Side-chain swaps in a nanobody designed against a YceI family protein

Target, a YceI family protein from Pseudonocardia: MTRNVAIDVPADPAAAELAPGWWTVDPARTRLLLDTQVLGAVAVRARFPRVSGAVEVTAGPPAGPVAVAVDVAVETASLTSGSPRLDALLGASGLVDPAAGPLIRYRARRLPIGAPRTVDGSLATARGERPVRLTVVDAGMAATGFRLHLRGVVDRETVAGLLARPGAARLIGPRSRLDLTVALAPTAACG

Starting nanobody, numbered sequentially along the chain: QVQLVESGGGLVQVGGSLRLSCVVSGSISRIFSMGWYRQAPGKRREMVADIFFNGTAYYAGSVKGRFTISRDNAKKTSYLQMNNVKPEDTGVYYCRLSGADDYWGQGTQVTVSS

Predicted starting complex, target first:
């Protein structure tokens, strides 16, 4: 049995609230968190404070789908767990290798508009590219721009495909969790 | 059709300088970033530098402080200024453009000799 009452189905917040145009990542209001375990038991919460990126929103037909393209990059060297000793271990192990891969990028092109609350993109480094789905947990306009809260999971095999030394992925747990707050500002100069 | 044309490659002595250019031709959407990658024989292609639409530039550790990437949006051109070059800088340098799709140039050879 199908109910065709539009008011009972929440709109896709990412598609409904971003006006067409070019939206840039505000690094000061963006928080990118990764939760994982290292060496079988050590819980790690890592951050990537140096981020650049944009989202392009292309208008669809009236009442029709909106096309979205995403390209966001973080500096691999900016990763910090809050522990210099742990950060050094991550570097020595090959899990964090800025010389081999100075950027980690998330890219999505021509996102399906009818797929509510998900972003089907990929993580890419100089060594590989692996699909990663993100779930939009919350989205809305704030005083300083548009804000997205996303979550995702990256498994060990995905990490291995992105590293210069894939075997280093054995040092992390089977699943690592992304918890992303992304702030987007419109490109006002385009007026 | 989008095309990337690299120029400026060639022979350069250790400690010398070279400037690479990459011109974008064709009808393109907005450009998220332009970058330079290099590949030595028998090695994997590696990022050298990437410059984003807002002017922020990123560098591989091996070239930071020696190389400078820049872009001229009006000319749809990126530049890689290579200073104090070393033998390990030898390789084929590829221009990359990130936009609606990813595009690569055909490459230009840089050879560092003593």
């Amino acid at each position: 049995m199908t109910r065709n009452v539009a008011i009972d189905v929440p709109a896709d917040p990412a598609a409904a609230e971003l006006a067409p145009g070019w939206w840039t990542v505000d690094p000061a209001r963006t928080r990118l968190l990764l939760d994982t375990q290292v060496l079988g038991a050590v819980a790690v919460r890592a951050r990537f404070p140096r981020v650049s990126g944009a989202v392009e929103v292309t208008a669809g037909p009236p009442a029709g789908p909106v096309a979205v393209a995403v390209d966001v990059a973080v500096e691999t060297a900016s990763l910090t767990s809050g522990s210099p000793r742990l950060d050094a271990l991550l570097g020595a192990s090959g899990l964090v290798d800025p010389a081999a891969g100075p950027l980690i990028r998330y890219r999505a092109r021509r996102l399906p508009i009818g797929a509510p609350r998900t972003v089907d993109g990929s993580l890419a480094t100089a060594r590989g590219e692996r699909p990663v789905r993100l779930t939009v947990v919350d989205a809305g306009m704030a005083a300083t721009g548009f804000r997205l809260h996303l979550r995702g999971v990256v498994d060990r095999e995905t990490v291995a495909g992105l590293l210069a030394r894939p075997g280093a992925a054995r040092l992390i747990g089977p699943r690592s969790r992304l918890d992303l707050t992304v702030a987007l500002a419109p490109t006002a100069a385009c007026g | 059709q989008v095309q990337l044309v690299e120029s400026g490659g060639g022979l350069v002595q250790v400690g010398g300088s070279l400037r690479l250019s990459c011109v974008v031709s064709g009808s393109i959407s907005r450009i998220f970033s332009m970058g330079w990658y290099r590949q030595a024989p028998g090695k994997r292609r590696e990022m050298v530098a990437d410059i984003f639409f807002n002017g922020t530039a990123y560098y591989a550790g091996s070239v930071k402080g020696r190389f400078t990437i820049s872009r001229d949006n009006a000319k749809k051109t990126s530049y890689l200024q290579m200073n104090n070059v070393k033998p390990e800088d030898t390789g084929v340098y590829y221009c990359r453009l990130s936009g609606a799709d990813d595009y690569w140039g055909q490459g230009t050879q840089v050879t560092v000799s003593s």

All structures here are modeled, and every effect on binding is a prediction, not a measurement.

Round 1. Y58E+G99L+D101N+D102Q probably binds far more loosely than the starting design, the first incumbent. In that design, Y58 of CDR2 hydrogen-bonds to target S52 and rests against E75 and L103. In CDR3, the G99 backbone bonds to target R109, while D101 and D102 form salt bridges with R110 and R107. The variant cannot be placed reliably. Losing acids that face arginines is a plausible cause, but no swap is isolated.

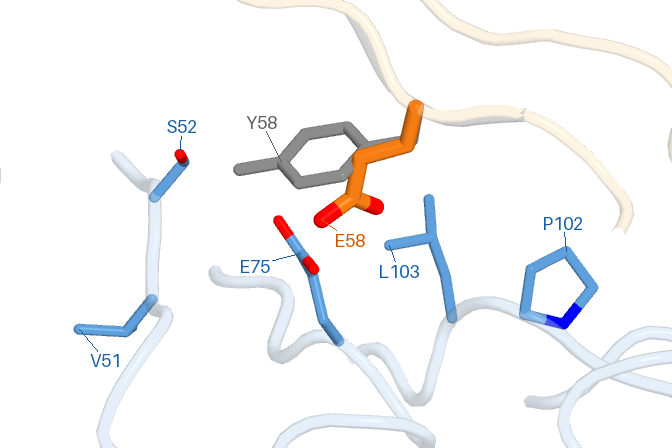
Y58E laid onto the earlier pose near target S52, E75 and L103, with the old side chain gray, the new one orange and target residues blue. These views use one predicted model apiece and draw its polar contacts as dashes; the description keeps to bonds found in a majority of the models.

Round 2. For D50Y+S98K, predicted binding is greatly weakened, again with no dependable pose. The swaps remove the salt bridge from CDR2 D50 to target R105 and replace CDR3 S98, which hydrogen-bonds to target D71. They also bring a lysine toward an arginine-rich surface, so either could be responsible.

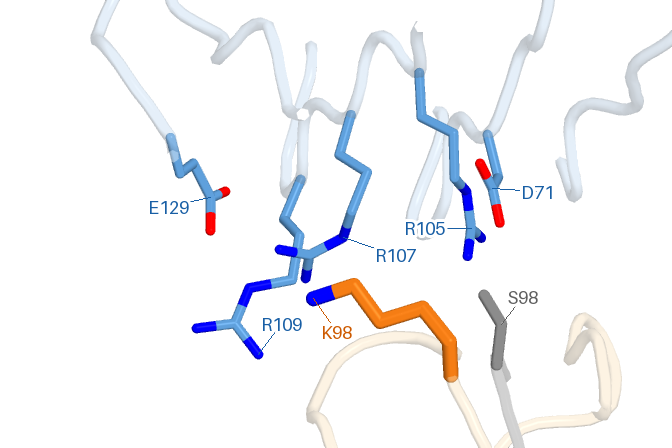
S98K with target D71, R105, R107 and R109.

Round 3. With N54D+T56N, the nanobody is expected to bind more readily, and this design becomes the incumbent. In CDR2, N54 has no lasting contact and T56 only grazes target S52, whereas D54 and N56 both hydrogen-bond to that serine. Binder R30 also reaches target E56. Short polar groups appear to suit the S52 hydroxyl, though the credit belongs to the pair.

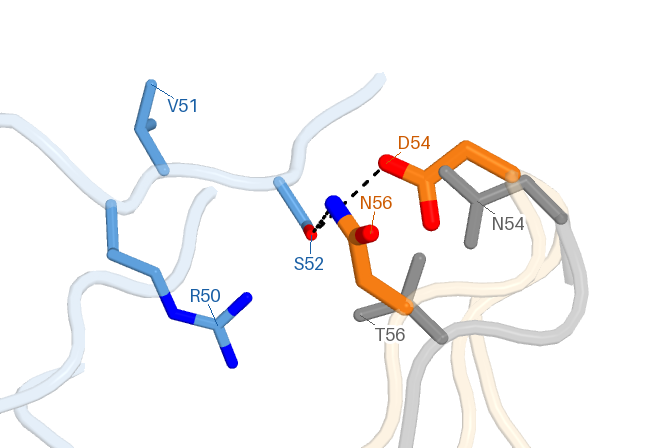
N54D+T56N with target R50, V51 and S52.

Round 4. D54Y is probably much looser than the incumbent. The tyrosine trades the hydrogen bond to target S52 for one to the G53 backbone and lies across T24, S52 and G53. Binder F32 gains target V70, but binder F53 loses T24. The ring may crowd its neighbor, and the added contact evidently does not compensate.

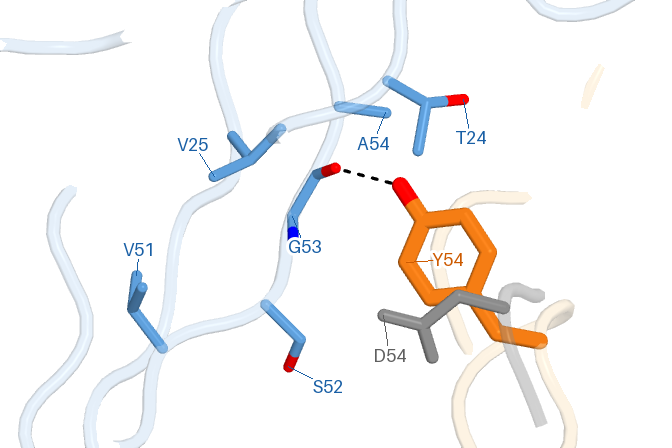
D54Y with target T24, S52 and G53.

Round 5. The prediction for R30N+S98F is a large loss of affinity. In CDR1, N30 stays against target W22 but reduces the salt bridge with E56 to a hydrogen bond. F98 leans on target R107, giving up the serine's hydrogen bonds to D71 and R105. The pose shifts, and binder F52, D54 and Y58 all lose target S52, suggesting that the disturbance spreads to CDR2.

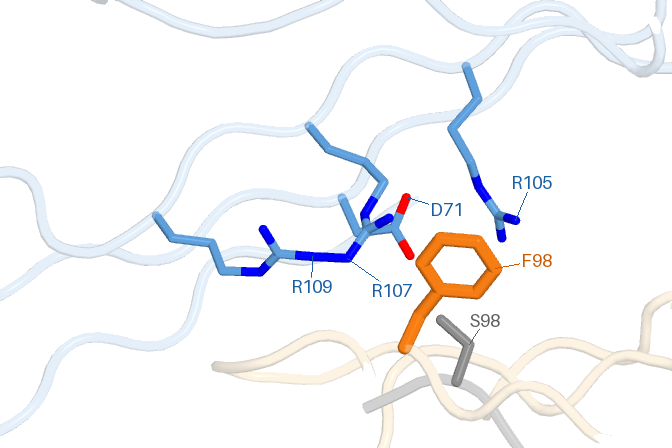
S98F with target D71, R105 and R107.

Round 6. Given R30L+F52E+F53T+D101E, the nanobody is predicted to bind far less readily and finds no settled position. In the incumbent, R30 pairs with target E56, F52 covers S52 and A73, and F53 covers W22, T24, G53 and A54. D101 only brushes target R109. Removing a salt bridge and both CDR2 rings together may be too much, but their separate costs are unknown.

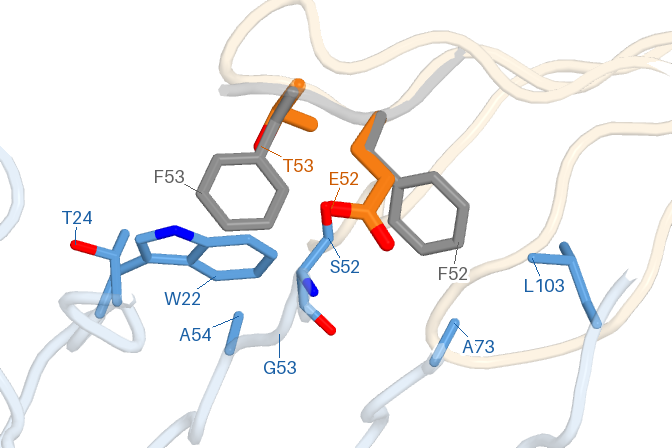
F52E+F53T laid onto the earlier pose near target W22, T24, S52, A73 and L103.

Round 7. F32L is probably looser than the incumbent. This CDR1 leucine touches the same target residues as the phenylalanine, W22, A54 and D71, yet binder R30 loses its packing with target E56 and binder D54 its bond to S52. The broad, flat ring may seat the loops better against the target's strands.

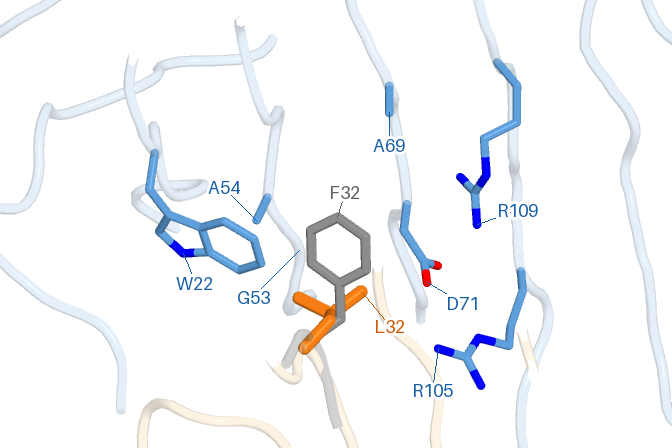
F32L with target W22, A54 and D71.

Round 8. For D102A, modeled binding is weakened. The CDR3 aspartate forms salt bridges with target R107 and R109, while alanine holds no lasting contact, and binder R30 again slips from target E56. This single swap suggests that the basic patch needs an acidic partner.

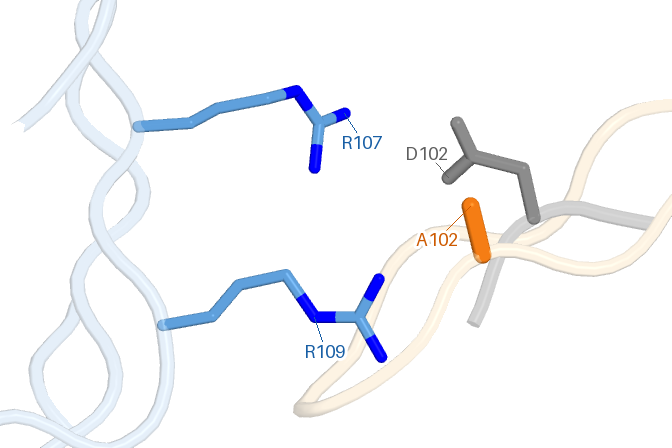
D102A with target R107 and R109.

Round 9. With G99K, the nanobody is expected to bind more readily, making this the incumbent. The CDR3 glycine only skims target R109, but lysine forms a salt bridge with E56 and lies along A69. Binder R30 lets go of E56, while binder F32, D50 and A100 gain target V72, L103 and A69, respectively. A long, basic side chain seems well suited to crossing a small hydrophobic residue to reach an acid.

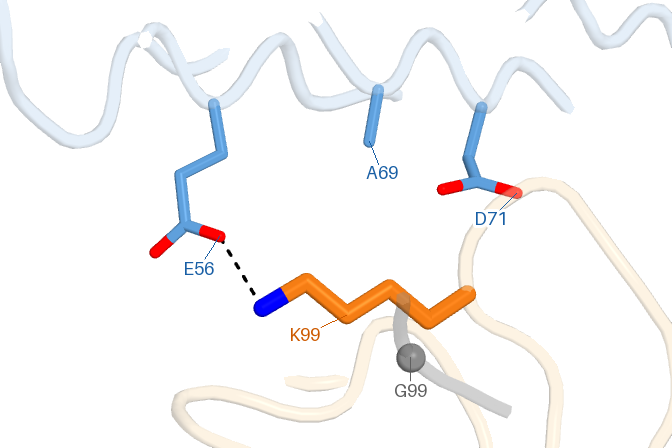
G99K with target E56, A69 and D71.

Round 10. D102G is probably far looser than the incumbent. The salt bridge to target R107 disappears, and binder F32 and D50 lose their recent gains. New contacts elsewhere, including a hydrogen bond from binder Y58 to target E75, do not make up for this. Glycine lacks the charge, as alanine does, and may also leave CDR3 more flexible.

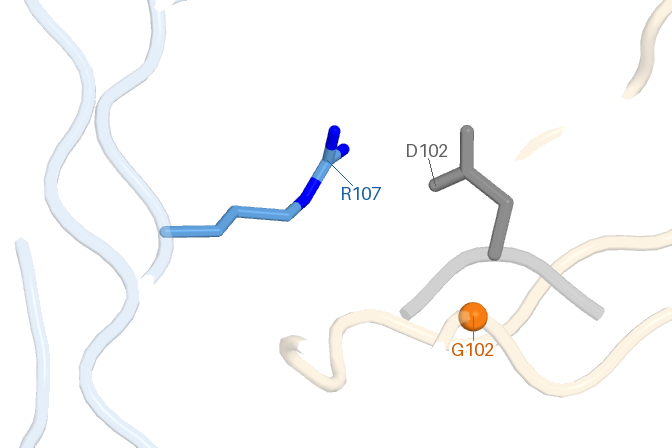
D102G with target R107.

Round 11. For F52H+S98Y, computed binding is sharply weakened. H52 hydrogen-bonds to target S52 but gives up the phenylalanine's packing with A73 and L103. Y98 presses against target R105 and R107, which serine scarcely reaches, and binder F32 loses target S52 and V72. Lost hydrophobic contact and an aromatic ring at 98 are both plausible causes.

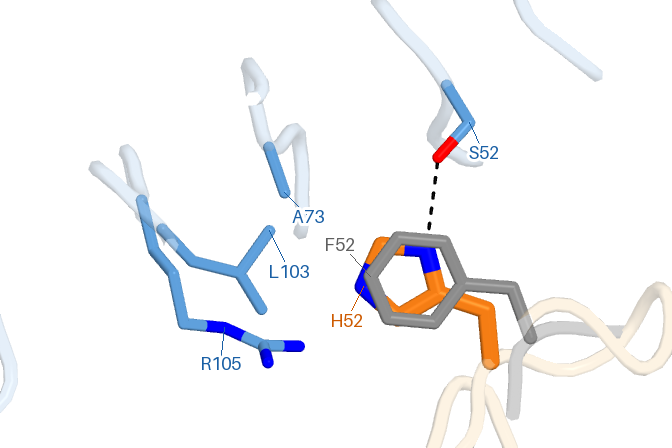
F52H with target S52, A73 and L103.

Round 12. With F53N, the nanobody is predicted to bind more readily, and the swap joins the incumbent. The CDR2 phenylalanine lies against target W22, T24 and G53. Asparagine keeps W22 and hydrogen-bonds to T24, while binder R30 recovers its salt bridge with target E56. A compact amide apparently suits the threonine hydroxyl better than a ring does.

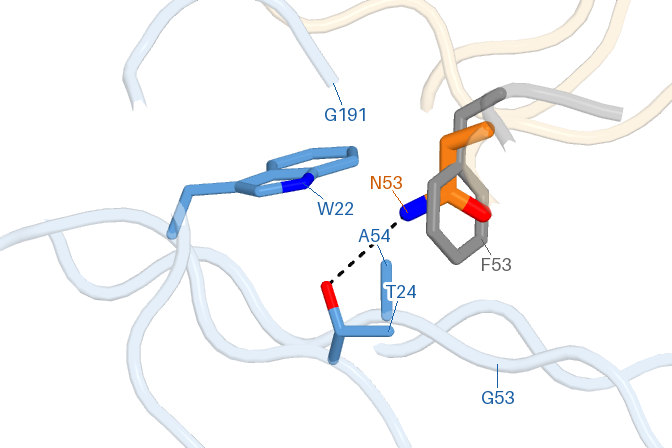
F53N with target W22, T24 and G53.

Round 13. S98I+A100T is probably indistinguishable from the incumbent and is not kept. In CDR3, I98 loses the serine's hydrogen bond to target R107, and the backbone bond at binder position 100 moves from target D71 to R109. Framework Y37 gains a hydrogen bond to target R105, while binder D101 loses its salt bridge with R109. These exchanges seem to cancel.

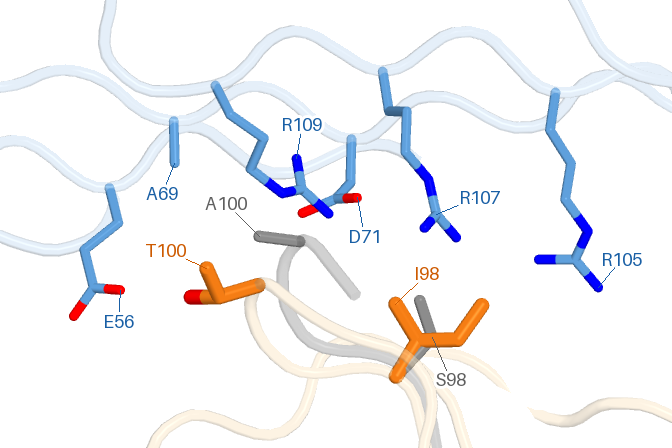
S98I+A100T with target D71, R105, R107 and R109.

Round 14. For R96S+D102A, the prediction is weaker binding. Serine removes a CDR3 positive charge that sits close to target R105 and R107, and binder S33 and S98 gain hydrogen bonds to target R105 and D71. Alanine, however, again forfeits the R107 salt bridge. Any relief from repulsion appears too small to cover that loss, though R96S is never tested alone.

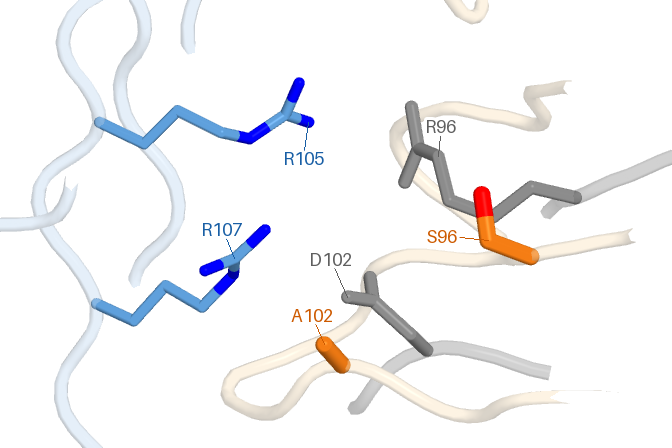
R96S+D102A with target R105 and R107.

Round 15. Carrying R30K+D54S+Y59V+K99R, the nanobody is expected to bind more readily and becomes the incumbent. K30 rests against target W22 and E56 without the arginine's salt bridge, while R99 keeps the bridge to E56 and adds contact with A69. In CDR2, S54 gives up the hydrogen bond to target S52, and V59 loses a marginal contact with P102. The contacts do not clearly explain the gain, and no single swap can claim it.

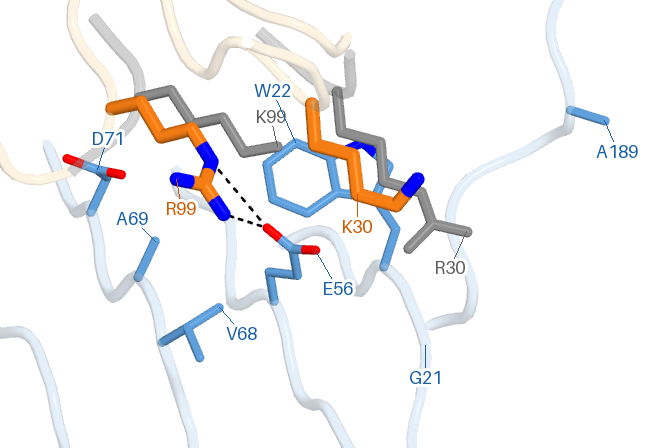
R30K+K99R with target W22, E56 and A69.

Round 16. K30G+S33E+S98G+R99G is probably far looser than the incumbent and yields no trustworthy pose. The glycines remove the side chains with which K30 meets target W22 and E56, and R99 meets E56 and A69. S33 in CDR1 and S98 have little contact to lose. Leaving target E56 without a basic partner is a likely contributor, alongside added loop flexibility.

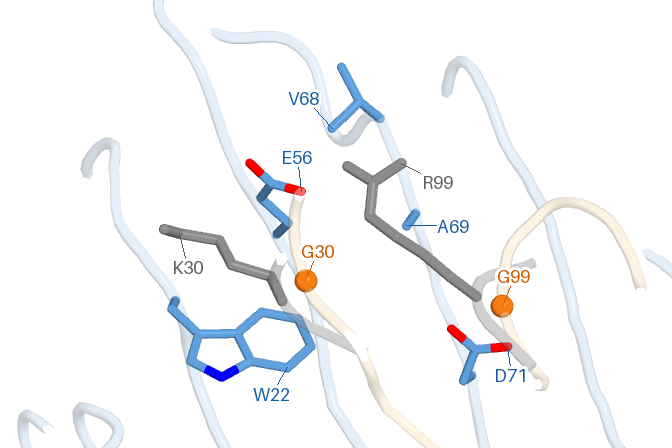
K30G+R99G laid onto the earlier pose near target W22, E56 and A69.

The best design overall comes from round 15 and differs from the start by R30K+F53N+N54S+T56N+Y59V+G99R. It is predicted to bind far better than the start, and its interface is modeled with confidence.

Final nanobody: QVQLVESGGGLVQVGGSLRLSCVVSGSISKIFSMGWYRQAPGKRREMVADIFNSGNAYVAGSVKGRFTISRDNAKKTSYLQMNNVKPEDTGVYYCRLSRADDYWGQGTQVTVSS

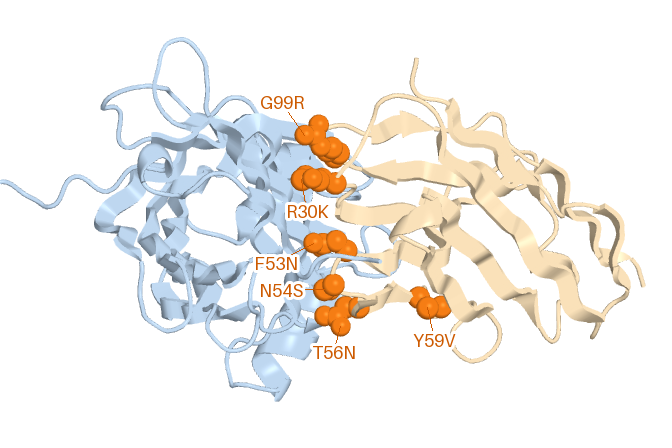
The final complex, with the target pale blue, the binder pale orange and side chains that differ from the start as orange spheres.

The predictions favor a binder that matches this target's charges and covers its strands with aromatic rings. Target R107, R105 and R109 pair with aspartates at binder 102, 50 and 101, with the clearest evidence for D102. Target E56 favors a long, basic residue at binder 99, with lysine or arginine at 30 beside W22. Phenylalanine is preferred to leucine at binder 32, over target G53, A54 and D71 to A73. Binder F52, Y58 and framework M47 cover the area around target A73, P102 and L103, although none is tested alone. In CDR2, the models favor asparagine at 53 to bond with target T24, and small polar residues at 54 and 56 near S52.

The predictions argue against removing the acid at binder 102, placing tyrosine at 54 or shrinking F32. Aromatic residues or lysine at 98 also warrant caution, but they appear only alongside other swaps, and isoleucine there is tolerated together with A100T.